Scientist: The target is a DUF2695 domain-containing protein from Bacteroidota, with this sequence: MPPKEEKQQRRQLHKERAQKDKMEFLRNLPLAQQTITDLFDNLDSELEFNGCEHDYTLTDRFLALQEIKLTDQMIEWFQDNGGYCDCEILWNIEEKFE

The starting antibody Fv, numbered sequentially along its heavy (H:) and light (L:) chains, is: VH: QVQLVQSGAEVKKPGESVKVSCKASGYTSTFYSMHWVRQAPGQGLEWMGWILLYSGKTQYNEKFKGRVTITADKSTSTAYMELSSLRSEDTAVYYCARLRLRSGYWGQGTTVTVSS VL: DIQMTQSPSSLSASVGDRVTITCKASQNVNRWLAWYQQKPGKAPKLLISSATRLQSGVPSRFSGSGSGTDFTLTISSLQPEDFATYFCQQRYNGLSTFGQGTKVEIK

This is the structural model for those sequences.
Amino acid sequence: MPPKEEKQQRRQLHKERAQKDKMEFLRNLPLAQQTITDLFDNLDSELEFNGCEHDYTLTDRFLALQEIKLTDQMIEWFQDNGGYCDCEILWNIEEKFE
Amino acid sequence: QVQLVQSGAEVKKPGESVKVSCKASGYTSTFYSMHWVRQAPGQGLEWMGWILLYSGKTQYNEKFKGRVTITADKSTSTAYMELSSLRSEDTAVYYCARLRLRSGYWGQGTTVTVSS
Amino acid sequence: DIQMTQSPSSLSASVGDRVTITCKASQNVNRWLAWYQQKPGKAPKLLISSATRLQSGVPSRFSGSGSGTDFTLTISSLQPEDFATYFCQQRYNGLSTFGQGTKVEIK
């Protein structure tokens, strides 16, 4: 196999693994995906308007509007993905949905 | 894919008003903000204000002395910017923009020409 | 209000040159600063968010640095497609202002 074809095949396999990993991540969400993407949009707007308190105040408010309780399981999931506050949820977790 | 599509070019006389629309397509959320920014010929970008679509909350650049009004219709995902008491200095390209902390989308721009 | 001052207002450079554009805020804006590129007749394009975060699809020759009041956009090796006007923007506490722009022209 020529070196260029081998390199292209290796890149294709990396793409397929990345897609598979993303699908696994999306299957294990603690909330409906639409609720999470709505959370990102809400945090983006509210952080711009209010700033960050370095806690989950804005996330908790958003979920309450949806009649959803912010649970310890959800907080663990946020922290496993780099979200230790409202800012970090937006900064570190949203890009995993891109 | 999110797209911001603005209304067409306008030619106005001094003292009139203009209302520019900005429709967000490919986007189902009502939890977003919309900014308005203008650019006069050969000049820099000038932020006019923004609206939170869900709540209707707004903030404005004080320069416009209450001449600007930003509104939204969340049922159609459309934001509006109205500028009143137009002057020749208001001749500019007006942009709507979804300016996120980590990303940004801009409309194509709407040219407003104010001439006698 | 927070004022943003860009330097220089314009510059002439050759392909391959290292270009540095600075932006100074009148007060602390933390990291809430963005850099945009704008070509004639086009809407601005976001290059850098949060002072240092390179946007997807933007070439790695672009970089941003700084925090607080002093910010820098660097183009490590200028390319023909980089001749444009560059703007900084701050969005601290729900308000926004742009720098006046820096026009990068071919020498």
């Amino acid at each position: 196999m020529p070196p260029k074809e081998e390199k292209q095949q290796r890149r294709q396999l990396h793409k397929e693994r990345a897609q598979k990993d993303k699908m696994e991540f999306l299957r294990n969400l603690p909330l409906a995906q639409q609720t999470i993407t709505d959370l990102f949009d809400n945090l983006d707007s509210e952080l711009e308007f209010n700033g960050c308190e370095h806690d989950y105040t804005l996330t908790d408010r958003f979920l309450a509007l949806q009649e959803i309780k912010l649970t310890d399981q959800m907080i663990e999931w946020f922290q496993d993905n780099g979200g230790y506050c409202d800012c970090e949820i937006l900064w570190n977790i949203e890009e995993k949905f891109e | 894919q999110v797209q911001l599509v603005q209304s067409g070019a306008e030619v106005k006389k001094p003292g009139e008003s203009v209302k520019v629309s900005c429709k967000a397509s490919g986007y189902t959320s009502t939890f977003y903000s919309m900014h308005w920014v203008r650019q006069a010929p050969g000049q820099g970008l000038e932020w006019m204000g923004w609206i939170l679509l869900y709540s209707g909350k707004t903030q404005y650049n004080e320069k416009f002395k209450g001449r600007v009004t930003i509104t939204a219709d969340k049922s159609t995902s459309t934001a509006y910017m109205e500028l009143s008491s137009l002057r020749s200095e208001d001749t500019a390209v007006y942009y709507c923009a979804r300016l996120r902390l980590r990303s940004g989308y801009w409309g194509q721009g709407t040219t407003v020409t104010v001439s006698s | 209000d927070i004022q943003m001052t860009q330097s220089p207002s314009s510059l002439s450079a050759s392909v391959g040159d290292r270009v540095t554009i600075t932006c100074k805020a009148s007060q602390n804006v933390n990291r809430w600063l963005a850099w945009y590129q704008q070509k004639p007749g086009k809407a601005p394009k976001l290059l850098i968010s949060s002072a240092t975060r390179l946007q997807s699809g933007v070439p790695s020759r672009f970089s941003g640095s700084g925090s607080g009041t002093d910010f820098t956009l660097t183009i490590s090796s200028l390319q023909p497609e980089d001749f444009a006007t560059y703007f900084c923007q701050q969005r601290y506490n729900g308000l926004s202002t742009f720098g006046q722009g820096t026009k990068v022209e071919i020498k």

Colleague: All structures and binding outcomes here are computed predictions, not measurements.

Scientist: What does H:W50Y/H:L101P do to the starting design?

Colleague: It is computed to be unfavorable. The substitutions shrink an aromatic side chain in CDR-H2 and put a backbone-constraining proline in CDR-H3. Neither design can be placed reliably on the target, so contacts cannot explain the result.

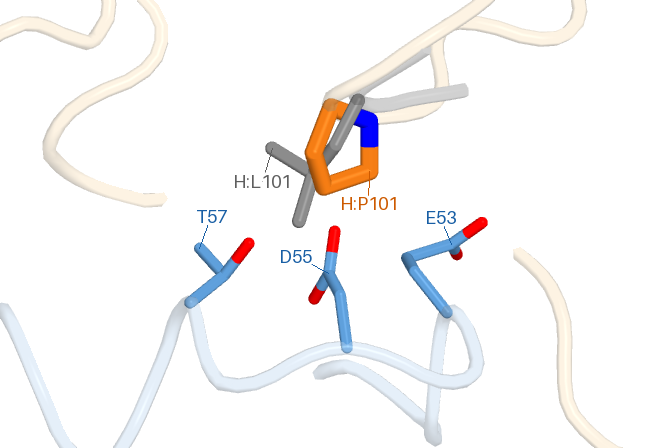
H:L101P near target Glu53, Asp55 and Thr57, with the old binder laid onto the new pose, the old side chain gray, the new one orange and target residues blue. The close-ups each come from a single predicted structure, whose polar contacts are dashed; a bond that most other predictions lack is treated as absent in the text.

Scientist: How about H:S33H/H:K57E/L:R91K?

Colleague: That mutant is also computed to be unfavorable. It adds bulk in CDR-H1, reverses a charge in CDR-H2 and exchanges basic residues in CDR-L3. Its binding geometry is too uncertain to say which matters.

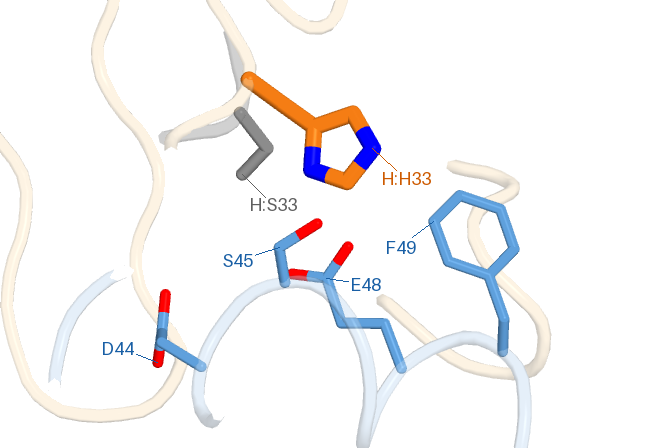
H:S33H with target Asp44, Ser45, Glu48 and Phe49.

Scientist: And H:R102K/L:R91Y/L:G94D?

Colleague: Against the start, it is computed to be unfavorable. CDR-H3 keeps its charge, while CDR-L3 loses a base and gains an acid. That might suit an acidic target poorly, but no dependable complex supports the idea.

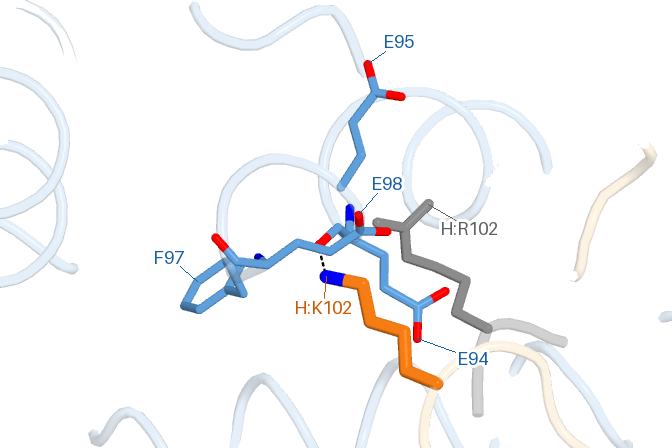
H:R102K near target Glu94, Glu95, Phe97 and Glu98, with the old binder laid onto the new pose.

Scientist: What happens with H:L101F/H:R102Y?

Colleague: The pair is computed to be unfavorable. CDR-H3 acquires neighboring aromatic rings and gives up a positive charge, still without settling convincingly on the target.

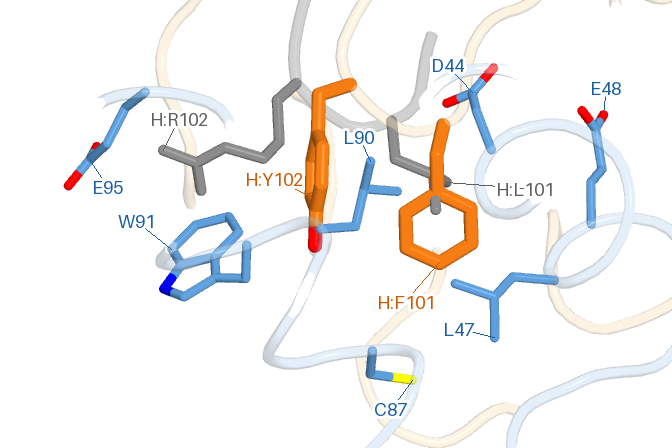
H:L101F/H:R102Y with target Asp44, Leu90, Trp91 and Glu95.

Scientist: What about H:S29I/H:F31Y, in CDR-H1?

Colleague: It is computed to be unfavorable, so the start remains the current lead. A small polar residue becomes branched and hydrophobic, and a nearby ring gains a hydroxyl. With the placement unresolved, the cause is unclear.

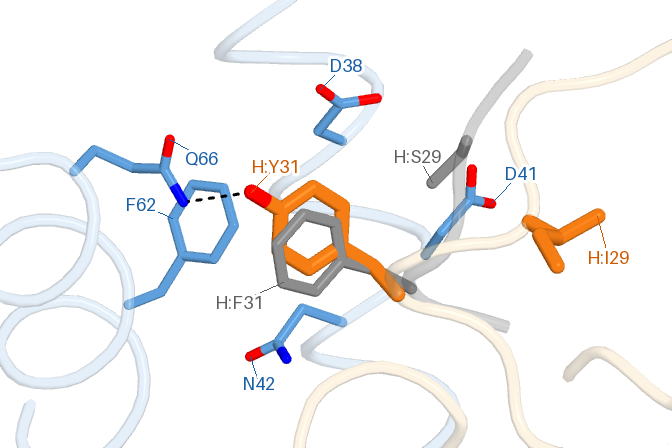
H:S29I/H:F31Y with target Asp38, Asp41, Asn42, Phe62 and Gln66.

Scientist: How does H:Y27F/H:L101W fare?

Colleague: It is computed to be favorable and becomes the current lead, now with a credible binding geometry. In CDR-H3, H:Trp101 rests against target Leu90 and Trp91 and hydrogen-bonds to target Glu94, while its backbone bonds to target Asp44. Tryptophan offers a broad nonpolar face and a hydrogen-bond donor, which plausibly suits a hydrophobic patch edged by acids. H:Phe27 in CDR-H1 makes no lasting contact, although an indirect contribution cannot be excluded.

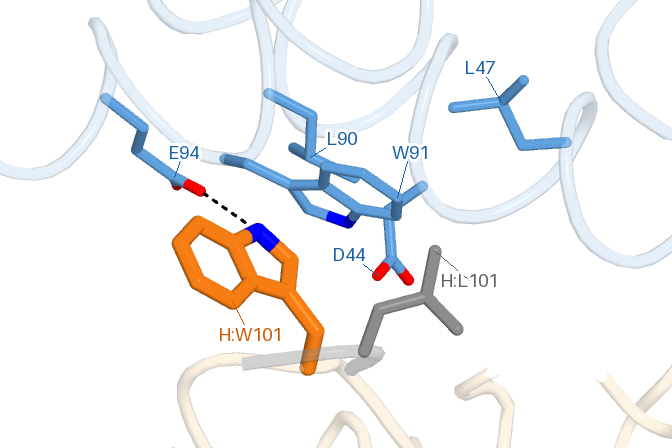
H:L101W with target Asp44, Leu47, Leu90, Trp91 and Glu94.

Scientist: On that lead, what does H:L52K/L:G94Y do?

Colleague: It is computed to be unfavorable, and the placement becomes uncertain again. In the lead, H:Leu52 of CDR-H2 lies against target Ser45 and Phe49, and L:Gly94 of CDR-L3 shares a backbone-to-backbone hydrogen bond with target Glu48. A charge may disturb the former packing, or a large ring may obstruct the close backbone approach.

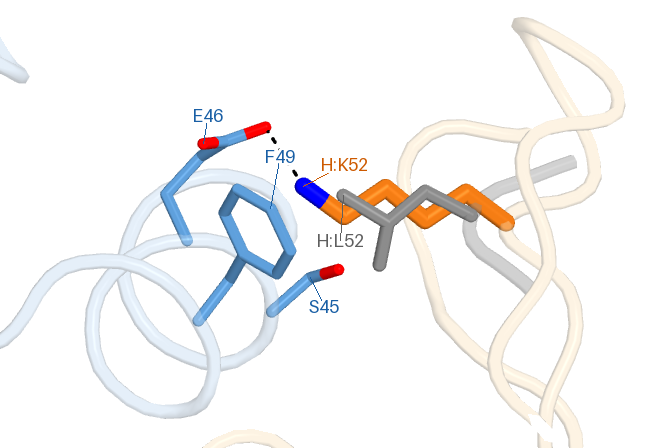
H:L52K with target Ser45, Glu46 and Phe49.

Scientist: And L:W32I/L:S96T?

Colleague: This mutant is computed to be favorable, and both substitutions carry forward. In CDR-L1, L:Trp32 leans on target Glu48, whereas L:Ile32 meets target Trp91, arguably a better partner for a nonpolar side chain. Position L:96 in CDR-L3 has no consistent contact before or after. Elsewhere, L:Arg91 gains a salt bridge to target Asp44 and H:Phe31 a backbone hydrogen bond with target Asn42, while H:Ser29 stops packing against target Asp41. The benefit may come from this wider adjustment.

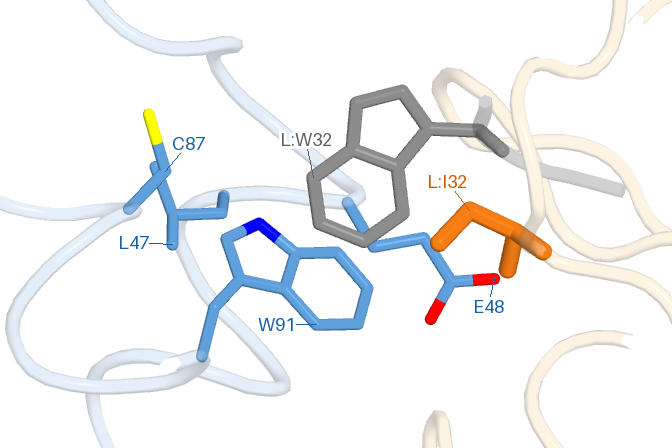
L:W32I with target Leu47, Glu48, Cys87 and Trp91.

Scientist: What comes of H:R98F/L:R91F/L:G94Y?

Colleague: It is computed to be strongly unfavorable, with no trustworthy complex. In the lead, H:Arg98 of CDR-H3 forms a salt bridge with target Asp41, and L:Arg91 pairs with target Asp44 and Glu48. Phenylalanine cannot replace those charge interactions, a likely reason for the drop. Tyrosine also adds bulk where L:Gly94 only grazes target Glu48.

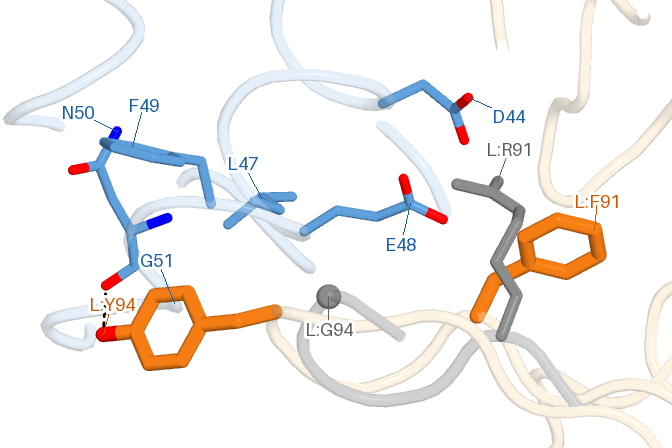
L:R91F/L:G94Y with target Asp44, Leu47, Glu48 and Phe49.

Scientist: How about H:G104A/L:R91K/L:N93G?

Colleague: The combination is computed to be favorable and takes over as the current lead. L:Lys91 keeps the salt bridges to target Asp44 and Glu48 and adds a hydrogen bond to that aspartate's backbone. L:Gly93 gives up the asparagine's faint contact with target Glu48 and Gly51. Position H:104 in CDR-H3 still makes no persistent contact, and H:Arg100 loses its salt bridge to target Asp44. Lysine may fit better here, but L:R91K also appears in an earlier unfavorable mutant, so it cannot take sole credit.

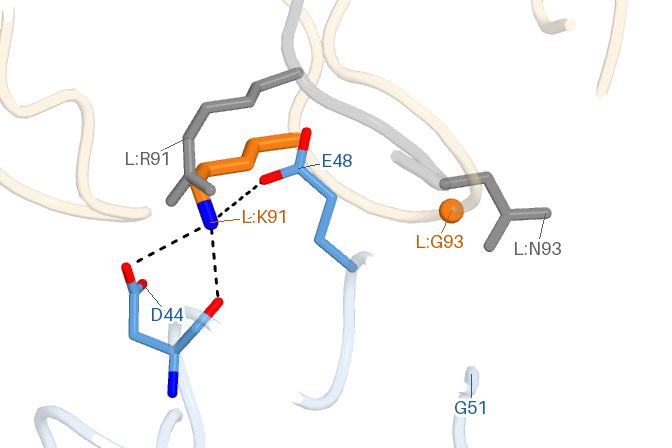
L:R91K/L:N93G with target Asp44, Glu48 and Gly51.

Scientist: What is the result for H:L52S/H:R98K?

Colleague: It is computed to be unfavorable. H:Lys98 preserves the salt bridge to target Asp41, but H:Ser52 loses leucine's packing against target Ser45, and L:Arg31 loses its hydrogen bond to the backbone of target Trp91. These losses may outweigh the new contacts of H:Tyr32, H:Arg100 and L:Thr96 with target Asp41, Asp44 and Glu48, respectively.

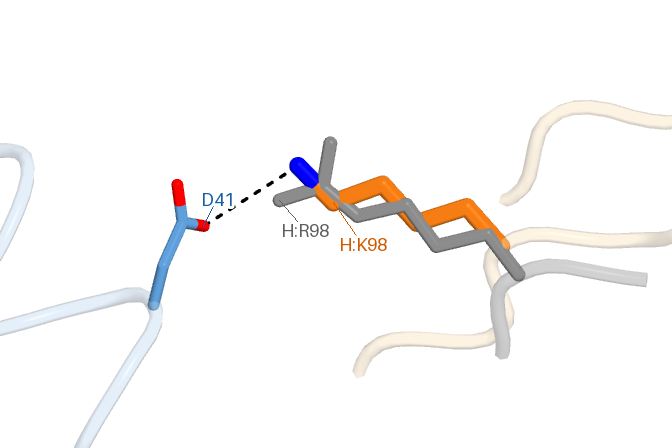
H:R98K with target Asp41.

Scientist: And H:H35N/H:R100E?

Colleague: That pair is computed to be highly unfavorable, leaving the binder without a reliable placement. In CDR-H3, the lead's H:Arg100 forms salt bridges with target Asp41 and Glu94 and lies against target Asp44. Glutamate would probably be repelled among these acids. H:His35 in CDR-H1 merely brushes target Glu48, though replacing it could also matter.

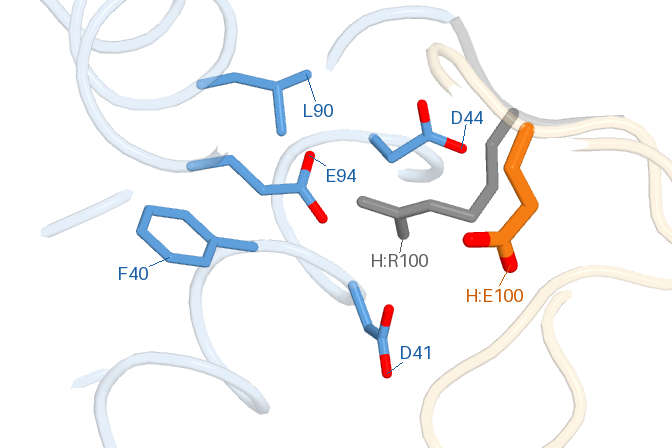
H:R100E laid onto the earlier design's pose, with target Phe40, Asp41, Asp44, Leu90 and Glu94.

Scientist: What does H:W101L/L:N30D do?

Colleague: It is computed to be strongly unfavorable. H:Leu101 retains the backbone bond to target Asp44 and the packing against target Leu90 and Trp91, but lacks tryptophan's hydrogen bond to target Glu94. In CDR-L1, L:Asp30 skims target Trp91 just as asparagine does, while adding negative charge near an acidic surface. Either change could be costly, even though H:Arg102 gains hydrogen bonds to the backbones of target Leu90 and Trp91.

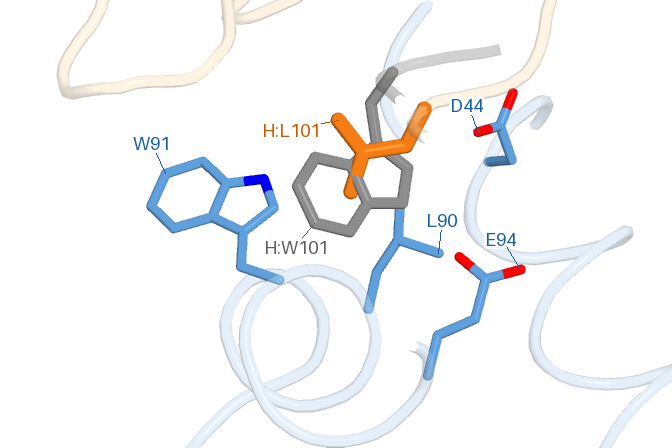
H:W101L with target Asp44, Leu90, Trp91 and Glu94.

Scientist: How does H:S29V/H:F31V/L:T96M compare with the lead?

Colleague: It is computed to be unfavorable by a wide margin, and its geometry is unresolved. In the lead, H:Ser29 hydrogen-bonds to target Asp41, while H:Phe31 covers target Asp38, Asn42 and Phe62 and shares a backbone hydrogen bond with that asparagine. Valines supply neither the hydroxyl nor the broad ring, which may loosen CDR-H1. Methionine might also disturb the backbone bond from L:Thr96 to target Glu48.

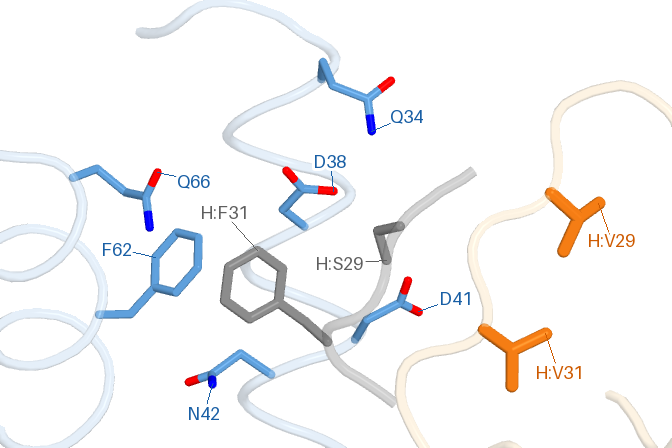
H:S29V/H:F31V laid onto the earlier design's pose, with target Asp38, Asp41, Asn42 and Phe62.

Scientist: What about H:S29K/H:F31P/L:R31Y?

Colleague: This too is computed to be strongly unfavorable, with no convincing placement. The same hydroxyl and ring disappear, and proline constrains the backbone that bonds to target Asn42. In CDR-L1, tyrosine replaces the arginine that bonds to the backbone of target Trp91. Any attraction between H:Lys29 and nearby target acids appears insufficient to compensate.

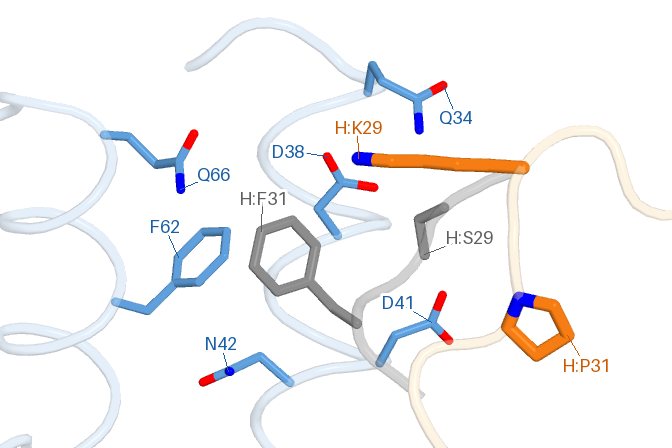
H:S29K/H:F31P laid onto the earlier design's pose, with target Asp38, Asp41, Asn42 and Phe62.

Scientist: And H:Q59K/H:R102L/L:L95P?

Colleague: It is computed to be favorable, making it the current lead. H:Leu102 gives up arginine's salt bridges to target Glu95 and Glu98 and lies against target Glu94 and Glu95, while H:Trp101 extends its packing to target Glu95. H:Lys59 in CDR-H2 rests on target Phe49 as glutamine does, and L:Pro95 in CDR-L3 keeps only a glancing contact with target Glu48. Better CDR-H3 packing or a stiffer CDR-L3 might offset the lost salt bridges, but the contacts do not settle it.

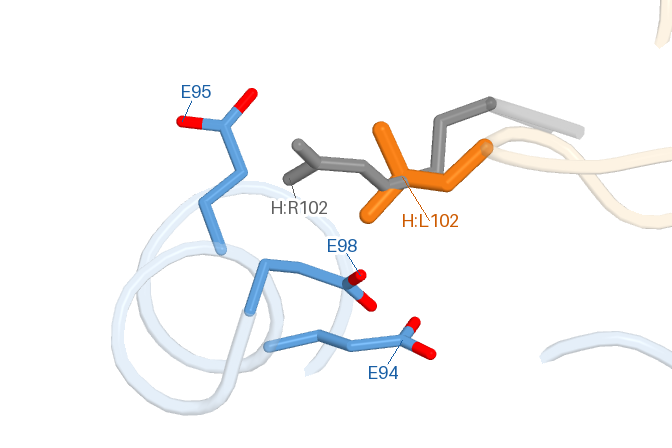
H:R102L with target Glu94, Glu95 and Glu98.

Scientist: What happens with H:S33G/H:L102F?

Colleague: The mutant is computed to be markedly unfavorable. In CDR-H1, H:Gly33 replaces serine's hydrogen bond to target Ser45 with one from its backbone. H:Phe102 still meets target Glu94, but both it and H:Trp101 lose their packing against target Glu95. H:Arg100 also loses its bond to the backbone of target Phe40. The larger ring may displace CDR-H3, although glycine's flexibility could contribute.

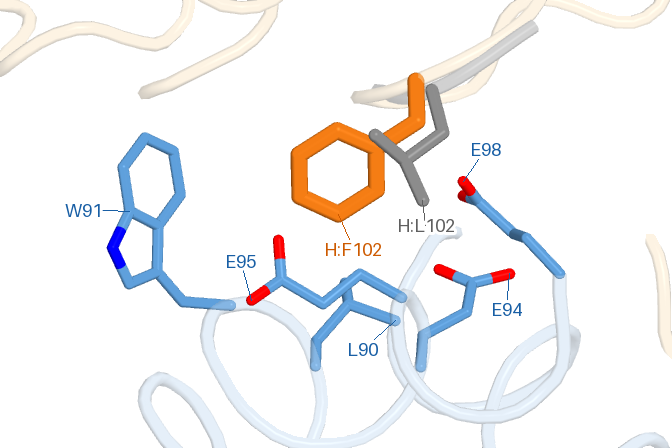
H:L102F with target Leu90, Trp91, Glu94, Glu95 and Glu98.

Scientist: How about H:K59R/H:R100W/L:Y92F?

Colleague: It is computed to be strongly unfavorable and cannot be positioned with confidence. The changes at H:Lys59, against target Phe49, and L:Tyr92 of CDR-L3, against target Trp91, are conservative. Replacing H:Arg100 removes the charge that pairs with target Asp41 and Glu94. That is the likeliest cause and agrees with the glutamate mutant, although neither isolates the position.

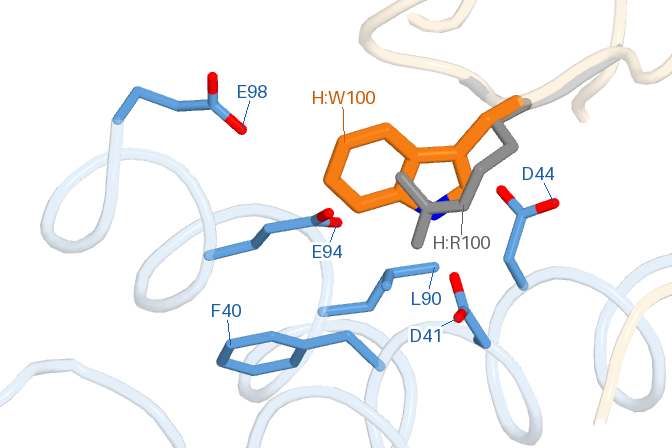
H:R100W laid onto the earlier design's pose, with target Phe40, Asp41, Asp44 and Glu94.

Scientist: Which design is best overall?

Colleague: The one carrying H:Y27F/H:Q59K/H:L101W/H:R102L/H:G104A and L:W32I/L:R91K/L:N93G/L:L95P/L:S96T. It is computed to be far more favorable than the start, with moderate confidence in its interface. Its sequence is: VH: QVQLVQSGAEVKKPGESVKVSCKASGFTSTFYSMHWVRQAPGQGLEWMGWILLYSGKTKYNEKFKGRVTITADKSTSTAYMELSSLRSEDTAVYYCARLRWLSAYWGQGTTVTVSS VL: DIQMTQSPSSLSASVGDRVTITCKASQNVNRILAWYQQKPGKAPKLLISSATRLQSGVPSRFSGSGSGTDFTLTISSLQPEDFATYFCQQKYGGPTTFGQGTKVEIK

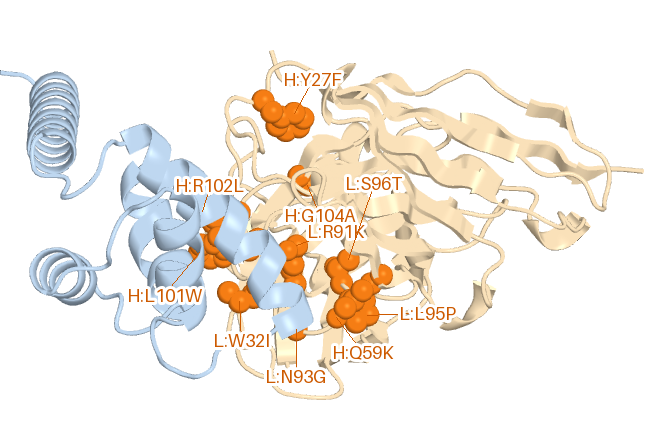
The whole final complex, with the target pale blue, the binder pale orange and side chains that differ from the start as orange spheres.

Scientist: So what does this target want from a binder?

Colleague: The predictions favor well-placed positive charges against its acidic, mostly helical surface: H:Arg98 at target Asp41, H:Arg100 between target Asp41 and Glu94, H:Lys57 at target Glu46, and L:Lys91 at target Asp44 and Glu48. They also favor covering its hydrophobic patch. H:Trp101 spans target Leu90 and Trp91 while hydrogen-bonding to target Glu94, and L:Ile32 and L:Tyr92 join it against target Trp91. Charge is not needed everywhere, since a medium-sized nonpolar leucine serves at H:102.

Around this core, the favored design keeps the ring of H:Phe31 against target Phe62, and H:Trp50 and H:Leu52 against target Ser45. Small hydroxyl side chains supply hydrogen bonds, from H:Ser29 to target Asp38 and Asp41 and from H:Ser33 to target Ser45, while L:Arg31 reaches the backbone of target Trp91.

The predictions disfavor replacing the central basic residues with acids or aromatics, shrinking H:Trp101, H:Phe31 or H:Leu52, and putting aromatic rings at H:102 or L:94. Because every mutant combines substitutions, each of these single-position preferences remains an inference.